A tryptophan sits beside a pair of arginines on the helical face of this target, RNA polymerase subunit sigma-24 from Actinomycetota, offering a broad aromatic surface next to positive charge. Each verdict on binding traces back to a rating of a modelled interface: structures and outcomes alike are computed, not measured.

Target sequence: MDAVDDRGVWLRVLDGDADAFGVVWDRHRDRVFRRALSAGNSPTDAEDLTAMVFLELWRKRSSVRFVDGSLLPWLLVTTQNVHLNASRARRRHRRFLERLPHPEHAPDPAELVAEKDSSRARRVREVLSTAREQDRHLAVLTTLEGFTIREAAEAIGISESAAKMRLSRLRARLSQTPHDLSTTEGSTP

Starting minibinder, 64 residues: MSFEEEYDFLMELFAAAGSEDIEEIEEQFSESLASGDDEDKEEALVAAFKLAMRIYFWRRRRRR

Predicted starting complex, target first:
């Protein structure tokens, strides 16, 4: 894993250097795009979300957080936030539309294990959509993106011990099944 | 921060990408700006930003 240091280039962004912003885009856009796809968006929507995330980065450029010199944790958290805001807007608009286009939610065969985990992935997205913002950020960074608890705690500005406690409680919720209708096929003689 | 600041940044981003389409983009943006509707301005800004990032990406892929 390349530990990209964004701090130097970010000073140039704050000075108004558009080329420097393009460097940050090149460094991180693929990870942001994949995060948006994993959140359940179509490729077209994920592309739009990626652009919106980087516009948000520009708008908040003076207050972004670095973790070990990297903007990536901040970008991934922002991706989830932008996704949730867009999803809520889409649900409200569906109530106005009488014809509901149903984009395929099942991912294409990408030789990834995404299809095997589609029901679990759906459960995770449901829990994340109702979780408190900080808990959601912790789960995205650690469980979904592989950062350590220390890195995630730093990204959202809380202690490592608080992050451990919050994540433990959230993971307990993720292990519960919201689907209460179980099959009786598992009966024993 | 301000709408004019974001507009200026976008124009510099298009110039850095070497786009010859700056005049066409400025015309589309100016129409939304003239409307005065904040929602139209935001939509135009997002669309222009997406285009700028795609042009910039194309340029960067061709660098030696």
């Amino acid at each position: 894993m390349d530990a990209v240091d964004d701090r130097g280039v970010w000073l140039r962004v704050l000075d108004g250097d558009a080329d420097a912003f393009g460097v940050v885009w090149d460094r991180h856009r693929d990870r942001v795009f994949r995060r948006a796809l994993s959140a359940g968006n179509s490729p077209t929507d994920a592309e739009d979300l990626t652009a919106m995330v980087f516009l948000e980065l520009w708008r908040k450029r003076s207050s972004v957080r670095f973790v070990d010199g990297s903007l990536l944790p901040w970008l991934l958290v922002t991706t989830q936030n932008v996704h949730l805001n867009a999803s809520r807007a889409r649900r409200r608009h569906r109530r106005f539309l009488e014809r509901l286009p149903h984009p395929e939610h099942a991912p294409d065969p990408a030789e990834l294990v995404a299809e095997k985990d589609s029901s679990r992935a759906r459960r995770v997205r449901e829990v994340l959509s109702t979780a408190r913002e900080q808990d959601r950020h912790l789960a995205v960074l650690t469980t979904l993106e592989g950062f350590t608890i220390r890195e995630a705690a730093e990204a959202i500005g809380i202690s490592e011990s608080a992050a451990k406690m919050r994540l433990s409680r959230l993971r307990a919720r993720l292990s519960q099944t919201p689907h209460d209708l179980s099959t009786t096929e598992g009966s024993t003689p | 921060m301000s709408f004019e600041e974001e507009y200026d940044f976008l124009m510099e981003l298009f110039a850095a990408a070497g786009s010859e389409d700056i005049e066409e983009i400025e015309e589309q943006f100016s129409e939304s700006l003239a409307s005065g509707d904040d929602e139209d301005k935001e939509e135009a800004l997002v669309a222009a930003f997406k285009l700028a990032m795609r042009i910039y990406f194309w340029r960067r892929r061709r660098r030696r």

The tryptophan is the target's W58. The binder lays its first and third helices across it and the hydrophobic patch of F21, W25, F54 and L55, with salt bridges around the rim. Each design is made from the best so far, the incumbent, and compared with it. Swapped residues are always the binder's, and the partners they touch are the target's.

The first design combines A16→Y in helix 1 with E42→Y and F49→Y in helix 3. A16 grazes A18 and D19, E42 forms a salt bridge with R59, and F49 rests against F21, F54 and L55. The result is expected to be a weaker binder and is dropped. No reliable pose emerges. Crowding, a lost charge pair or a hydroxyl in a greasy patch could each be responsible.

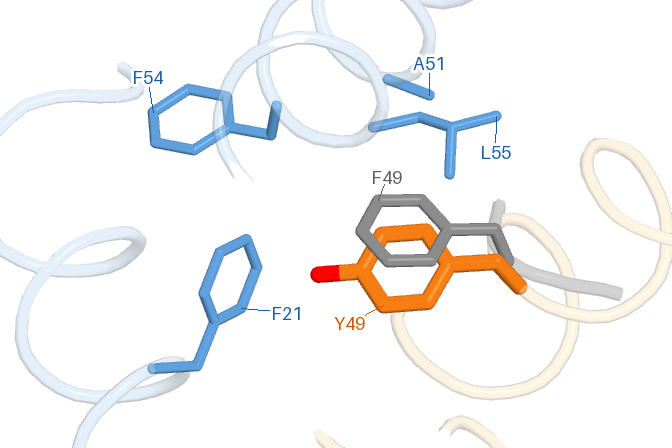
F49→Y, overlaid on the earlier pose, near the target's F21, A51, F54 and L55, with the old side chain gray, the new one orange and target residues blue. In every panel, a dashed line is a polar contact in that particular model; the discussion ignores those that don't recur across predictions.

Next come E6→Y, K50→A and M53→V. E6 lies against W58 and pairs with R59, K50 touches A51 and pairs with D48, and M53 contacts F21 and W25. The predicted effect is negative, so the start remains the incumbent. The placement is uncertain, but giving up charge pairs while shortening a hydrophobic side chain plausibly loosens the fit.

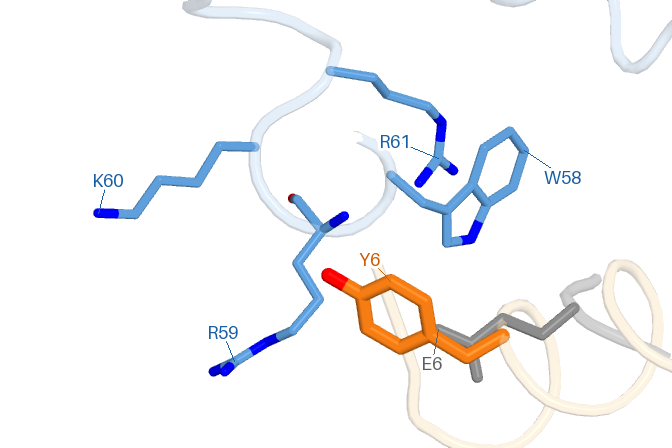
E6→Y beside the target's W58, R59, K60 and R61.

Another design joins E5→D, F49→Y and M53→Y. E5 forms a salt bridge with R61, while F49 and M53 share the aromatic patch around F21. Together the swaps are predicted to impair binding and are discarded. Again there is no dependable pose. F49→Y has now appeared in two weaker designs, which suggests a cost to burying its hydroxyl, though it is never tested alone.

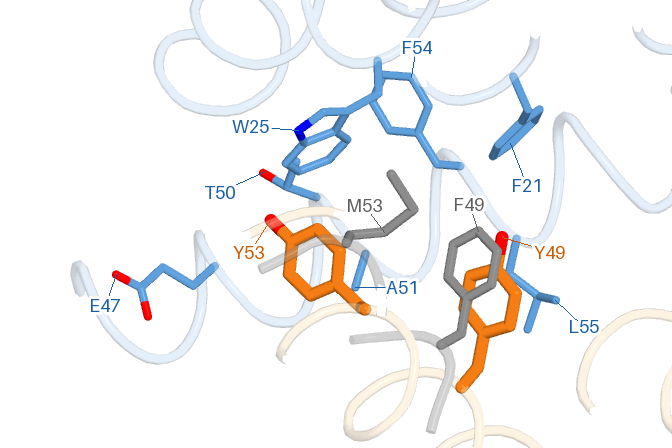
F49→Y and M53→Y among the target's F21, W25, A51, F54 and L55.

L45→I and F57→H both fall in helix 3, where L45 only brushes R59 and F57 leans on R29. The pair is expected to help, and this design becomes the incumbent. I45 settles against L55, and H57 keeps the contact with R29 while adding a hydrogen bond. Elsewhere, the binder's F49 gains A51 and its Y56 gains D26, while its M53 loses F21. A polar ring probably suits this charged edge, but either swap could supply the gain.

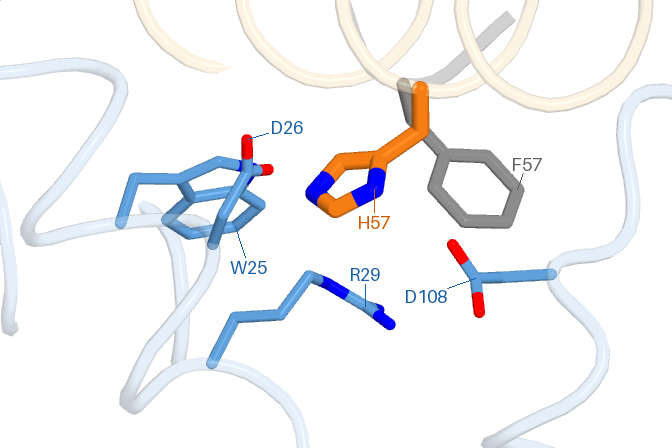
F57→H, with the old binder overlaid on the new pose, near the target's W25, D26 and R29.

In helix 1, E5→N accompanies E12→T. In the incumbent, E5 hardly reaches R61, and E12 skims G16 and A18. Predicted binding is about the same, and neither swap is kept. N5 lies against W58, and T12 stays marginal at A18. Both glutamates apparently contribute little in this pose.

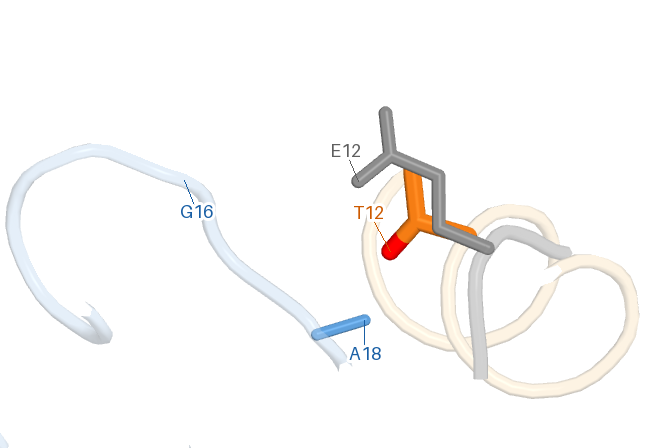
E12→T near the target's G16 and A18.

F9→Y is tried with I45→M. F9 nestles among A18, F21 and W58, and I45 touches L55. This is expected to hurt, and the incumbent stands. With no trustworthy pose, the cause is open: the hydroxyl may fit poorly between the target's rings, or flexible methionine may pack less well than isoleucine.

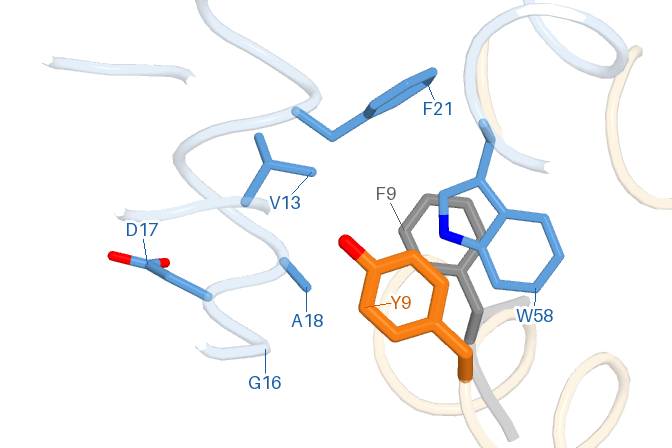
F9→Y near the target's A18, F21 and W58.

M53→L, on its own, changes a helix 3 residue that now contacts W25 and A51. The predicted effect is neutral, so methionine stays for the next design. L53 touches F21 and W25, while the binder's F49 loses A51. The two similarly sized hydrophobic side chains seem interchangeable here.

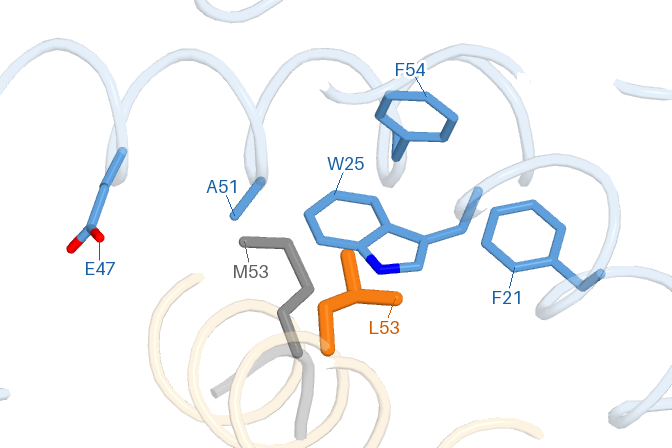
M53→L among the target's F21, W25, A51 and F54.

M53→L returns with S2→D and V46→L. M53 has the same partners as before, the loop residue S2 has no lasting contact, and V46 in helix 3 touches H93. This design is expected to be a stronger binder, and all three swaps carry forward. L46 reaches A51 and M52, L53 packs against W25 with a backbone hydrogen bond, and D2 stays free. The binder's E5 also gains W58 and its L13 gains A18, though a few helix 3 contacts slip away. Since M53→L alone changed little, the longer reach of L46 is a plausible explanation, but it is not isolated.

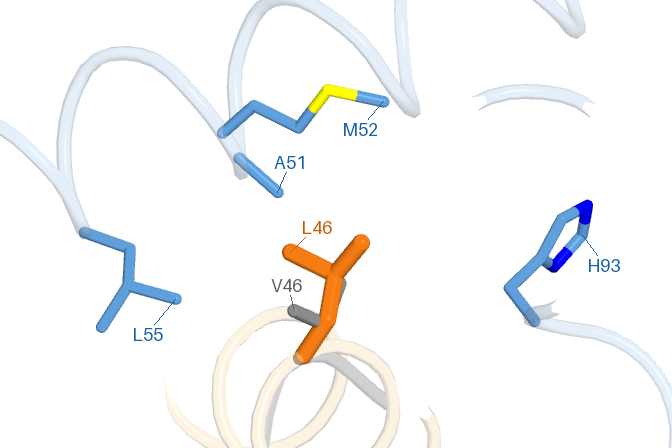
V46→L near the target's A51, M52, L55 and H93.

Helix 3 then takes E43→L, L46→N and Y56→E. E43 touches R92 and hydrogen-bonds to the backbone of H93, L46 covers A51 and M52, and Y56 hydrogen-bonds to D19 while lying along G22 and D26. The predicted effect is strongly negative, and the design is set aside without a credible pose. Glutamate may be repelled by the aspartates, and asparagine is a poor chemical match for a hydrophobic patch, but their shares cannot be separated.

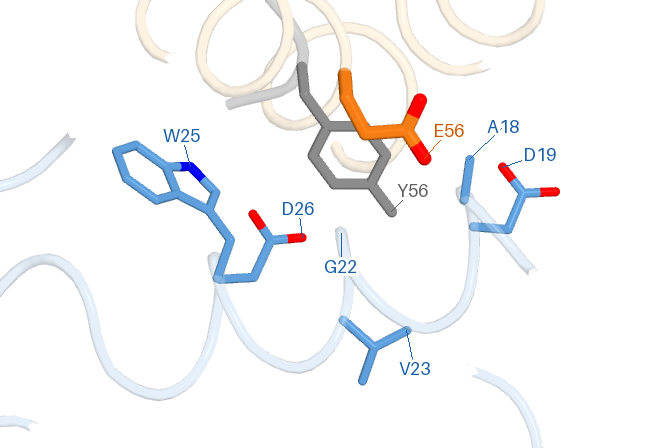
Y56→E near the target's D19, G22, W25 and D26.

F3→Y and E6→A alter the start of helix 1. F3 has no persistent partner, whereas E6 rests on W58 and pairs with R59. The combination is predicted to impair binding severely and is not kept. No pose is well supported. Losing E6 is the likelier cause, in keeping with the earlier E6→Y design, although both carry other swaps.

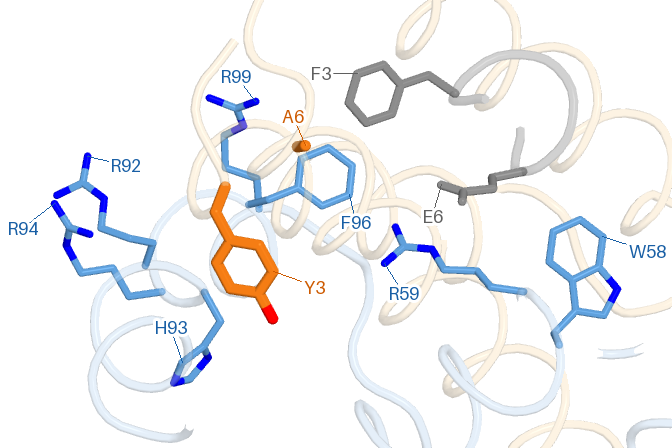
E6→A and F3→Y, overlaid on the earlier pose, with the target's W58, R59, H93 and F96.

F9→L replaces only the ring held among A18, F21 and W58. A much weaker binder is expected, so phenylalanine stays. L9 merely grazes W58 and R61, and the pose shifts. The binder's E5 and E6 lose W58, which its F49 now touches. Leucine is hydrophobic too, so the size and flat shape of phenylalanine probably matter in seating helix 1.

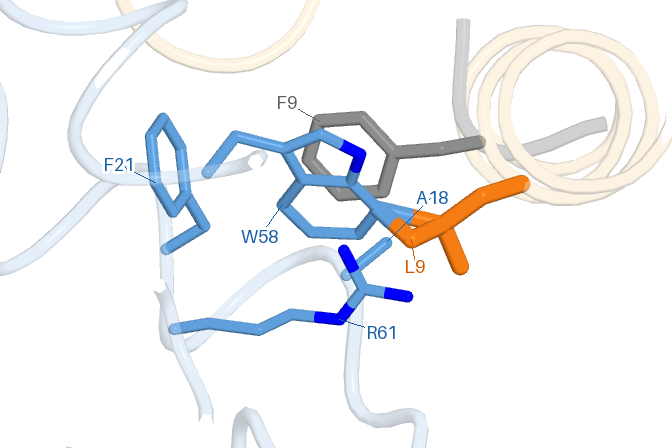
F9→L near the target's A18, F21, W58 and R61.

E12→A trims the glutamate that skims G16 and A18. Predicted binding is essentially unchanged, and the swap is not adopted. A12 scarcely meets A18, while the binder's E24 and I25 pick up P101. As with threonine earlier, this peripheral position seems tolerant.

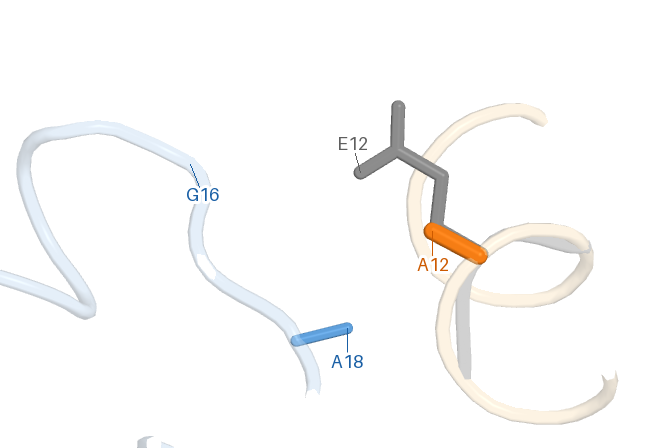
E12→A near the target's G16 and A18.

I25→T lies in helix 2, where the incumbent's isoleucine has no steady partner. The swap is expected to hurt and is dropped. T25 has no steady partner either, so the contacts do not explain the result. A more polar side chain might disturb the binder's own packing.

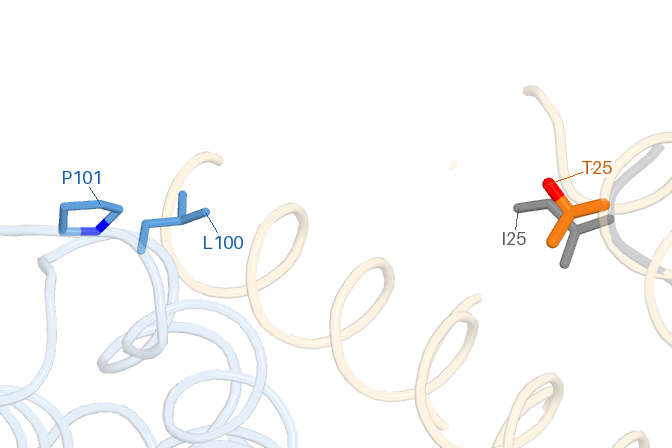
I25→T with the target's L100 and P101.

L10→I changes a helix 1 residue that makes no lasting contact with the target. It is predicted to improve binding greatly, giving a new incumbent. I10 also stays clear of the target, leaving no direct explanation. Its different branching may adjust how the helices sit together and present the neighbouring F9.

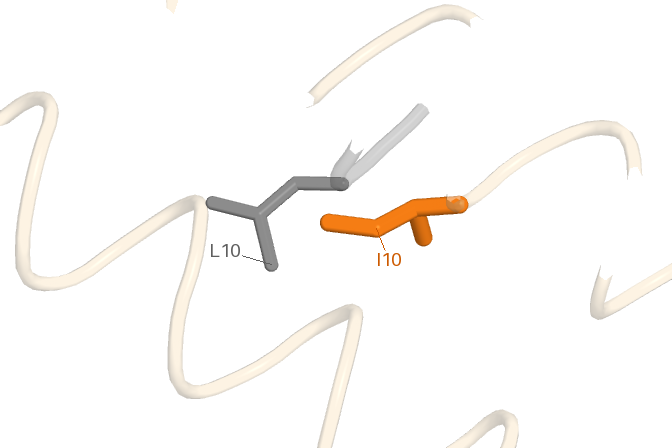
L10→I, with no target residue close enough to be drawn.

Y56→A removes the helix 3 ring that lies along D19, G22 and D26 and hydrogen-bonds to D19, including its backbone. The predicted effect is negative, and tyrosine is retained. A56 holds no steady contact. Tyrosine likely suits this spot because its ring covers the surface at glycine while its hydroxyl can bond to aspartate.

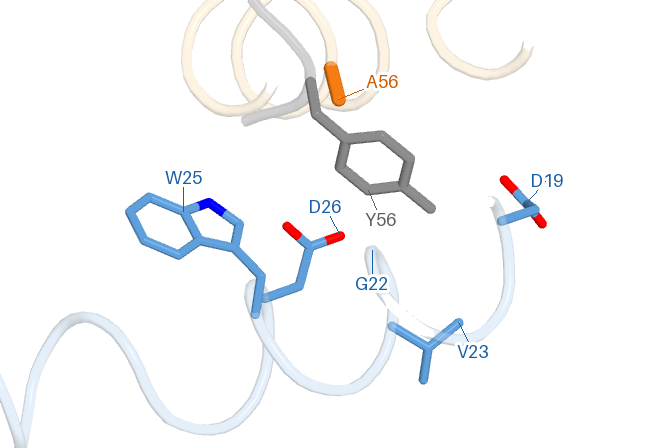
Y56→A near the target's D19, G22, W25 and D26.

The best design overall is the one produced by L10→I, which also carries S2→D, L45→I, V46→L, M53→L and F57→H. Its modelled interface is confident, and it is expected to be a far stronger binder than the start.

Final sequence: MDFEEEYDFIMELFAAAGSEDIEEIEEQFSESLASGDDEDKEEAILAAFKLALRIYHWRRRRRR

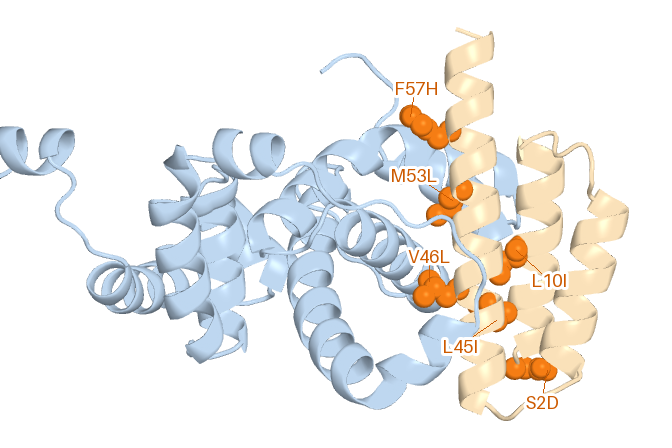
The final complex, with the target pale blue, the binder pale orange and side chains that differ from the start shown as orange spheres.

For this target, the predictions favor a hydrophobic centre with a polar, charge-matched rim. On the binder, that means phenylalanine at 9 against the target's A18, F21 and W58, and tyrosine at 56 by D19, both supported by single swaps. The best design also has F49 on the target's F21, F54 and L55, aliphatic side chains at 45 and 46 over L55, A51 and M52, and leucine at 53 against W25, where methionine does about as well.

Around the rim, the modelled complex pairs the binder's E6 and E42 with the target's R59, and the binder's K50, R54 and R60 with the target's D48, E47 and D26. The binder's H57 hydrogen-bonds to the target's D26 and R29. Binder positions 5 and 12 appear more forgiving, while isoleucine is favored at 10 and 25 despite no steady target contact.

The predictions argue against shrinking the binder's F9 or Y56. More tentatively, because these swaps came in groups, they also argue against adding hydroxyls to the hydrophobic centre, making position 46 polar, removing E6 or placing an acid beside the target's D19 and D26.